Substitutions in a nanobody against an HPr-related protein

The target is an HPr-related phosphotransferase system protein from Eubacteriales: MKTLTARIKVPEGLHVKPASKIFMEARKYGCRITAFGSERQADCKNIMELLSLEAAFGEELRFEFDGAGEEKAREAFKLLLRET

The starting nanobody, numbered sequentially along its chain, is: QVQLQESGGGLVQPGGSLRLSCSASGSDFRILGAGWYRQALGKQRELVANIIGGDFAIYIDSVKGRFTISRDNAKNMVYLQMNSLKPEDTAVYFCNADIRLPSSSRGFEEYWGQGTQVTVSS

Co-folded model of the target and the binder:
């Protein structure tokens, strides 16, 4: 299992466009990818769960990558979340 | 309770078209997002398309330009128009939806249909 912590850098927060980027990236990997917000967690392979986090600008999310391709997935998310 | 039922599958020649429909039935529910997934024999289920809200659509690269997802909120229907079908599109297609229920503690629940077979063969 690998982990990554990142802050939401999009001023409008984790709305449909940045959430869709996370969703589509997560689909490239076989591992389970879970995002943890302040009150909820989300399967990154389910876009409605990602939106339900209601993560605001500057909010820190923790990601867990567990399974096949977990390190590659974590590195891809590190780059992705730098810009979203 | 909500039930999803797929229809519109069948046998078609390469280059042909099919339109899949997904009917959501039940009382006092709302569809927040919906999608189509497919599972070919011996493979894992994979995303094909997702639609969020009324008009934000997402497609995997292999179907872009050939498949169109849409929905009709008044009828609680989700559609997948499949054009220029190829043998590699052969799979069981599943409807998936995230449904808001009045009693849901999470605000929504995920539902799946039973699937409809699509076979593309010459």
């Amino acid at each position: 299992m690998k982990t990554l912590t990142a802050r939401i850098k999009v001023p409008e927060g984790l709305h449909v466009k940045p959430a869709s980027k996370i969703f589509m990236e997560a689909r490239k990997y076989g591992c389970r990818i879970t995002a943890f917000g302040s009150e909820r967690q989300a399967d990154c392979k389910n876009i409605m769960e990602l939106l339900s986090l209601e993560a605001a600008f500057g909010e820190e999310l923790r990601f867990e990558f567990d399974g096949a391709g977990e390190e590659k997935a974590r590195e891809a998310f590190k780059l992705l979340l730098r810009e979203t | 309770q909500v039930q999803l039922q797929e229809s519109g599958g069948g046998l078609v020649q390469p280059g042909g078209s099919l339109r899949l429909s997904c009917s959501a039935s039940g009382s006092d529910f709302r569809i927040l997002g919906a999608g189509w997934y497919r599972q070919a024999l011996g493979k894992q289920r994979e995303l094909v398309a997702n639609i969020i809200g009324g008009d934000f659509a997402i497609y995997i690269d292999s179907v872009k330009g050939r498949f169109t997802i849409s929905r009709d909120n008044a009828k609680n229907m989700v559609y997948l128009q499949m054009n220029s079908l190829k043998p590699e599109d052969t799979a069981v297609y599943f409807c998936n939806a995230d449904i808001r229920l009045p009693s849901s503690s999470r605000g929504f629940e995920e539902y799946w249909g039973q699937g409809t077979q699509v076979t593309v063969s010459s």

All structures and binding outcomes here are computed predictions, and none has been measured.

1. Binder Glu110, in CDR3, hydrogen-bonds to target Asn46. Does E110D affect binding? It seems to: predicted binding weakens sharply, and the mutant has no reliable pose. Aspartate keeps the charge but is one carbon shorter, so it may fall short of Asn46.

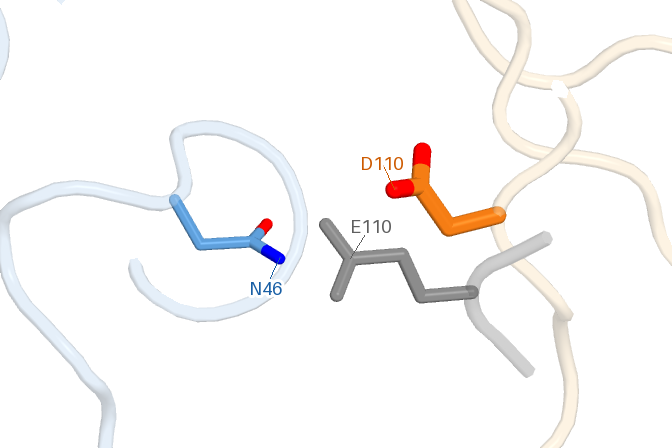
E110D near target Asn46, with the old side chain gray, the new one orange and target residues blue. In every panel, a dashed line is a polar contact in that particular model; only those that persist from model to model count as bonds in the text.

2. Binder Ile52, in CDR2, rests on target Ile47. In CDR3, Arg106 grazes target Arg40, and Phe108 lies against target Met48, Glu49 and Ser52. If we make I52P/R106K/F108L, do we lose affinity? Yes, predicted affinity falls steeply, with no convincing complex. Proline could distort CDR2 and leucine offers less surface than a ring, but we cannot separate these effects.

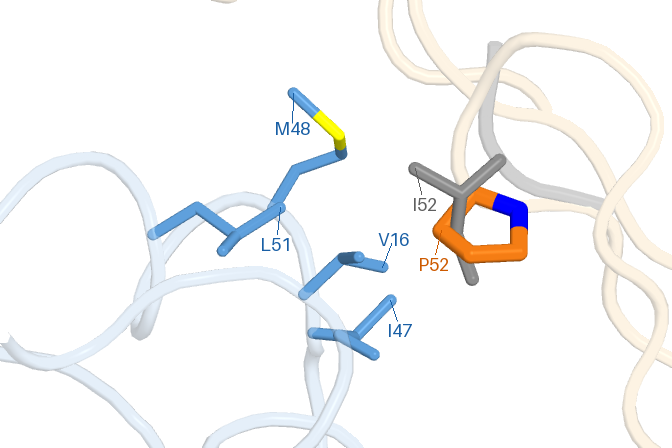
I52P overlaid on the earlier pose, with target Val16, Ile47, Met48 and Leu51.

3. Binder Asp98, in CDR3, hydrogen-bonds to target Asn46 and touches Met48. Will the target be held less tightly after I52Q/D98N/R106P, which also replaces the binder's contacts with Ile47 and, faintly, Arg40? Yes, far less tightly in the prediction, and the pose is uncertain. Polar glutamine may suit greasy Ile47 poorly, though the lost charges or the proline could also matter.

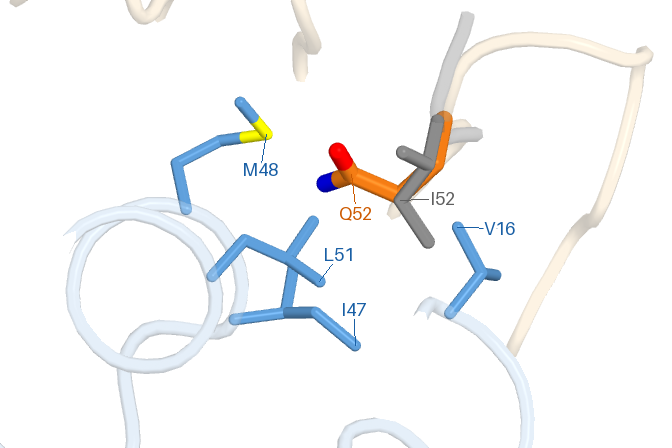
I52Q beside target Val16, Ile47, Met48 and Leu51.

4. Binder Leu32, in CDR1, sits against target Met48. Does L32Q make the nanobody stick better? No, it makes predicted binding worse. Gln32 only brushes Met48, while binder Phe56 loses target Ser20 and binder Glu110 loses its bond to Asn46. Methionine probably prefers a nonpolar neighbor here.

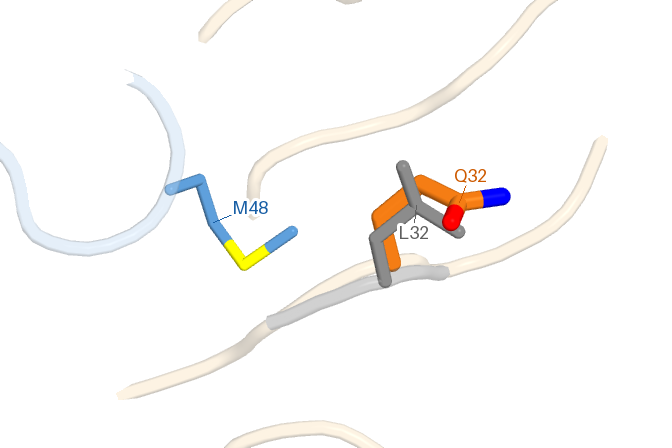
L32Q beside target Met48.

5. In CDR2, binder Phe56 covers target Val16 and Ser20, and Ile52 meets Ile47; binder Glu110 bonds to Asn46. How does I52F/F56L/E110T stack up against the current lead, still the starting design? Far behind in predicted binding, with no dependable pose. Crowding at 52, a lost ring at 56 and a shorter reach at 110 are all plausible causes.

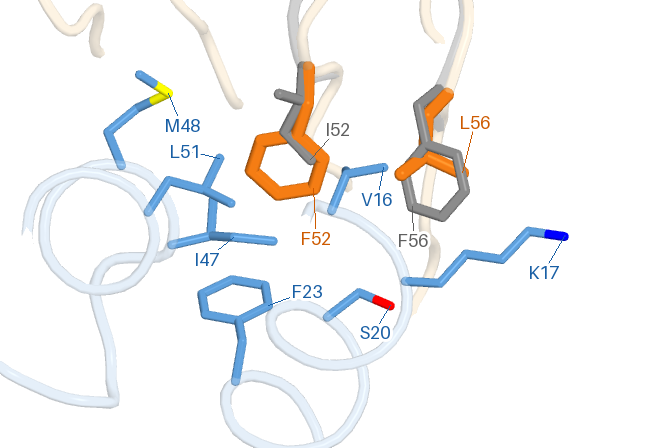
I52F and F56L overlaid on the earlier pose, with target residues including Val16, Ser20 and Ile47.

6. Binder Leu32 and Phe108 share target Met48, and binder Arg106 skims Arg40. Tell me, does L32Q/R106G/F108Y affect binding? It seems to: modelled binding is much weaker, and no clear arrangement emerges. L32Q was already unfavorable alone, so this says little about tyrosine at 108.

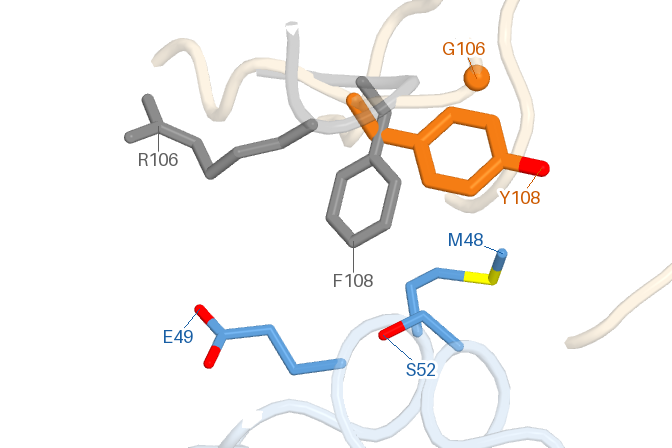
F108Y and R106G overlaid on the earlier pose, with target Met48, Glu49 and Ser52.

7. Binder Gly33, in CDR1, makes only glancing contact with target Met48. If we make G33A, do we lose affinity? No, we are predicted to gain it, and this mutant becomes the current lead. Ala33 now nestles against Met48, and binder framework residue Leu47 picks up target Met24, although binder Phe56 leaves Ser20. The added methyl probably fills a small gap and may also steady the backbone.

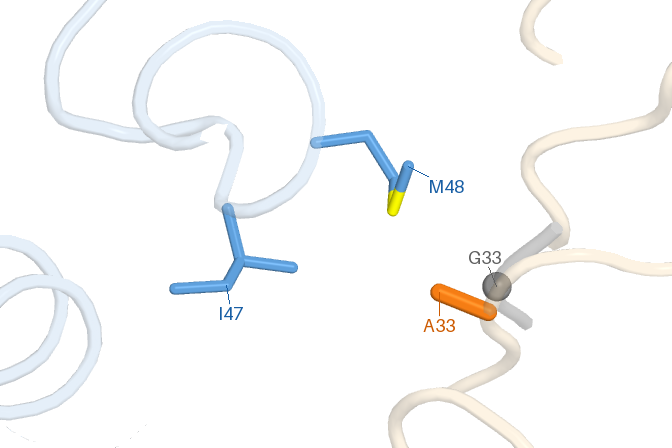
G33A beside target Ile47 and Met48.

8. In the current lead, binder Asp98 still bonds to target Asn46 and touches Met48. Will the target be bound less tightly after D98I? Yes, much less tightly by prediction, with no settled pose. Isoleucine cannot make the hydrogen bond, and its branched shape may fit too poorly to compensate.

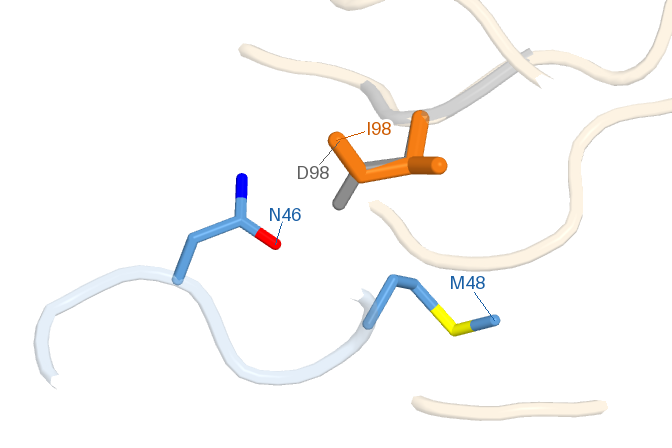
D98I overlaid on the earlier pose, with target Asn46 and Met48.

9. Binder Tyr59, in CDR2, grazes target Met24, Arg106 now has no lasting partner, and Phe108 covers target Met48 and Glu49. Would you say Y59I/R106N/F108T improves binding? No, predicted binding is far worse, and the nanobody cannot be placed reliably. Small, polar threonine may leave Met48 exposed, though the other substitutions could contribute.

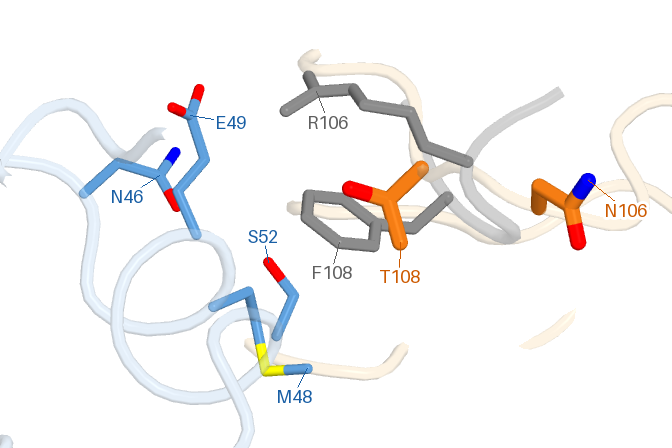
F108T and R106N overlaid on the earlier pose, with target Asn46, Met48, Glu49 and Ser52.

10. Binder Ile58, in CDR2, spans target Ser20, Phe23 and Met24. How does I58L/R106T/F108V, which also changes the unengaged Arg106 and the ring over Met48, compare with the current lead? It is predicted to fall far behind, without a trustworthy pose. Positions 58 and 108 both stay nonpolar, so shape and size may matter, but no substitution is isolated.

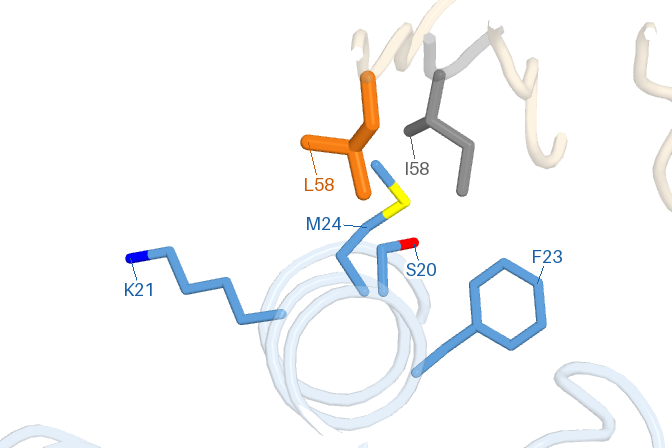
I58L beside target Ser20, Lys21, Phe23 and Met24.

11. Binder Arg106 has no steady contact with the target. Does R106W affect binding? It seems to: predicted binding weakens. Yet Trp106 settles against target Arg40, and binder Phe56 gains target Lys17. These added contacts do not explain the loss.

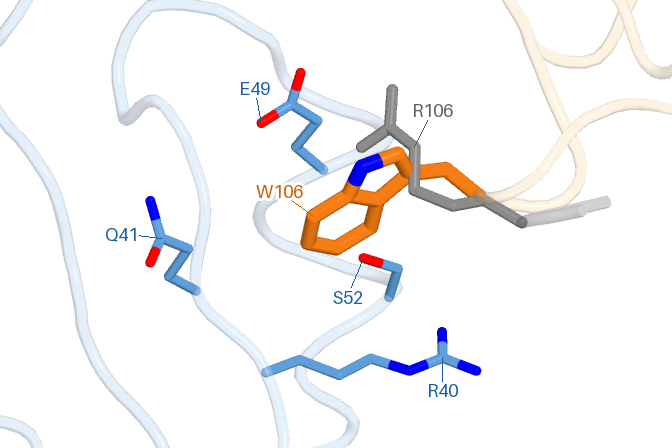
R106W near target Arg40, Gln41, Glu49 and Ser52.

12. Binder Ala33 and Phe108 flank target Met48, and Ile58 rests on the patch around target Phe23. If we make A33W/I58Q/F108V, do we lose affinity? Yes, computed affinity drops greatly, and the pose is unresolved. Tryptophan may overfill the space that suited a methyl, while the other two substitutions give up nonpolar surface.

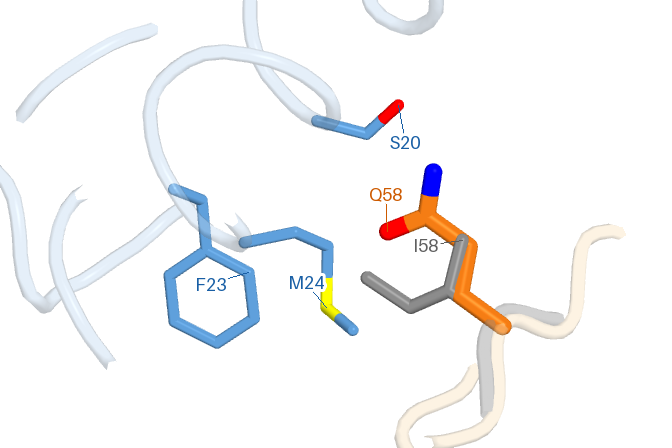
I58Q overlaid on the earlier pose, with target Ser20, Phe23 and Met24.

13. Consider the unengaged binder Arg106 again. Will the target be held less tightly after R106P? Yes, less tightly, according to the prediction. Pro106 has no lasting partner either, so contacts offer no explanation. Since tryptophan also fared worse, arginine's charge or its influence on the loop may be useful.

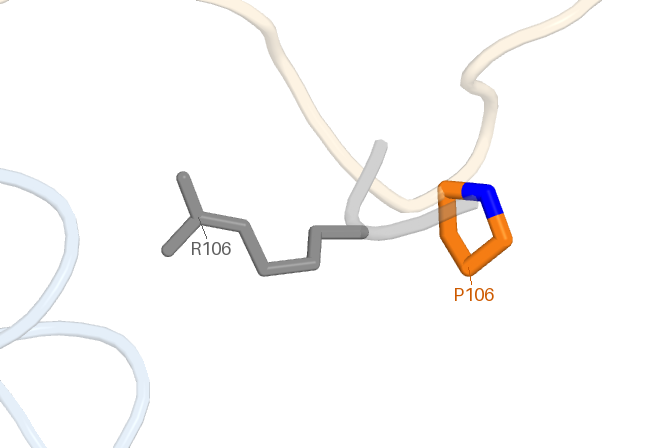
R106P, with the old binder overlaid on the new pose and no target residue close enough to draw.

14. Binder Ile52 now touches target Val16 and Ile47, Tyr59 brushes Met24, and Asp98 meets Asn46 and Met48. Does I52F/Y59R/D98E make the nanobody stick better? No, modelled binding is far worse, with no credible pose. Each substitution adds length or bulk, so crowding is possible, but we cannot say where.

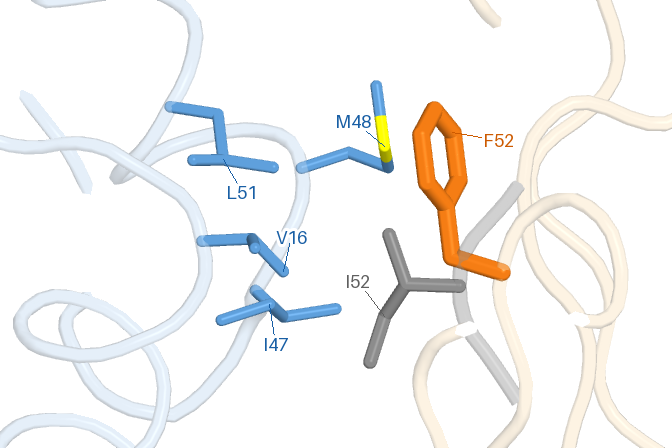
I52F overlaid on the earlier pose, with target Val16, Ile47, Met48 and Leu51.

15. Binder Leu32, Asp98 and Phe108 all touch target Met48, and Asp98 also bonds to Asn46. How does L32V/D98W/F108K stack up against the current lead? Far behind in the prediction, and its placement is uncertain. A charged lysine beside methionine could be costly, as could a shorter side chain at 32 or a very bulky one at 98.

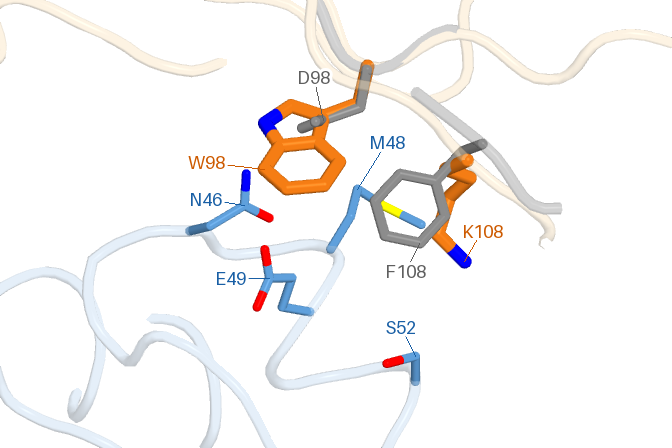
F108K and D98W overlaid on the earlier pose, with target Asn46, Met48, Glu49 and Ser52.

16. Binder Phe108 lies over target Met48 and Glu49. Tell me, does F108L alone affect binding? It seems to: predicted binding weakens drastically, leaving no reliable pose. Being nonpolar is apparently not enough here. A broad aromatic face, a common partner for methionine's sulfur, probably fits better.

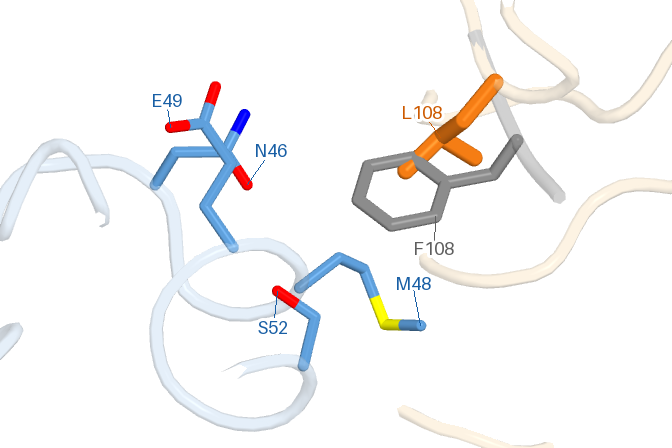
F108L beside target Asn46, Met48, Glu49 and Ser52.

17. Binder Phe56 touches target Val16, Asp98 meets Asn46 and Met48, and Phe108 covers Met48 and Glu49. If we make F56Y/D98F/F108W, do we lose affinity? No, predicted affinity rises, and this mutant, which retains Ala33, becomes the current lead. Tyr56 reaches target Lys17 as well as Val16. Phe98 gives up the hydrogen bond but lies against Asn46 and Met48, while Trp108 keeps the old contacts and hydrogen-bonds to target Ser52. Binder framework residue Tyr37 also gains a hydrogen bond to target Arg27. Aromatic rings around Met48 may explain the gain, but no single substitution can take the credit.

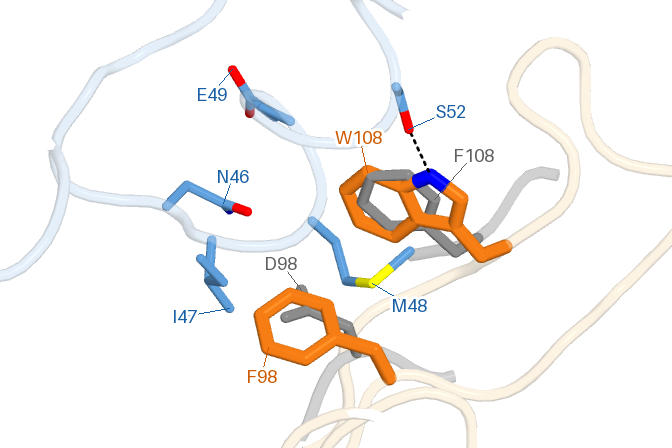
F108W and D98F beside target Asn46, Ile47, Met48, Glu49 and Ser52.

18. Binder Trp108 covers target Met48 and Glu49 and bonds to Ser52. Will the target be bound less tightly after W108E? Yes, far less tightly in the prediction, with no convincing complex. Glutamate removes the ring and probably brings a repelling negative charge close to Glu49.

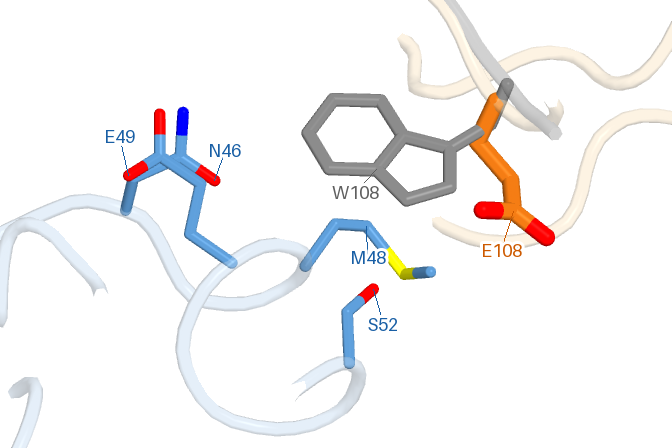
W108E overlaid on the earlier pose, with target Asn46, Met48, Glu49 and Ser52.

The best design overall is mutant 17, carrying G33A/F56Y/D98F/F108W. It is predicted to bind far better than the start, although its modelled interface is only moderately certain.

Its sequence is: QVQLQESGGGLVQPGGSLRLSCSASGSDFRILAAGWYRQALGKQRELVANIIGGDYAIYIDSVKGRFTISRDNAKNMVYLQMNSLKPEDTAVYFCNAFIRLPSSSRGWEEYWGQGTQVTVSS

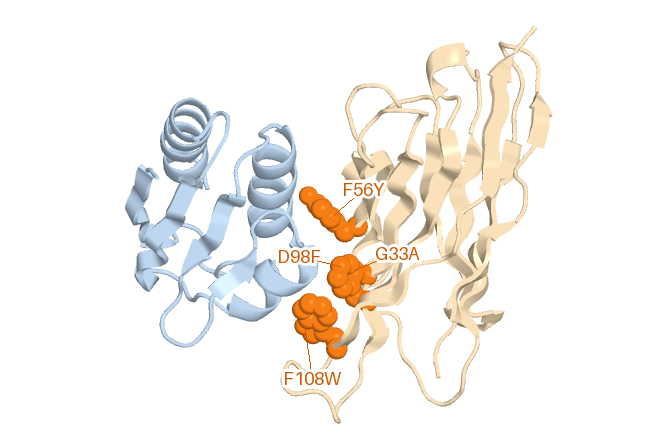
The final complex, with the target pale blue, the binder pale orange and side chains that differ from the start as orange spheres.

What, then, does this target want? The predictions favor enclosing target Met48 with nonpolar binder side chains: leucine at 32, a small alanine at 33, and rings at 98 and 108. Tryptophan at 108 can also bond to target Ser52. The support for Phe98, Trp108 and Tyr56 comes from their appearance together.

Along the neighboring target surface, the favored design keeps binder Ile52 against Val16 and Ile47, Tyr56 against Val16 and Lys17, and Ile58 against Ser20, Phe23 and Met24. The two isoleucines were only ever replaced in combinations, so their individual importance is uncertain. Binder Leu47 and Asn50 also touch target Phe23, and Tyr37 bonds to target Arg27. Binder Arg106 forms a salt bridge with target Glu49 in the final model.

The predictions disfavor polar glutamine at binder position 32, isoleucine at 98, tryptophan or proline at 106, and shortening Glu110 to aspartate. At 108 they favor keeping an aromatic ring and avoiding both leucine and glutamate.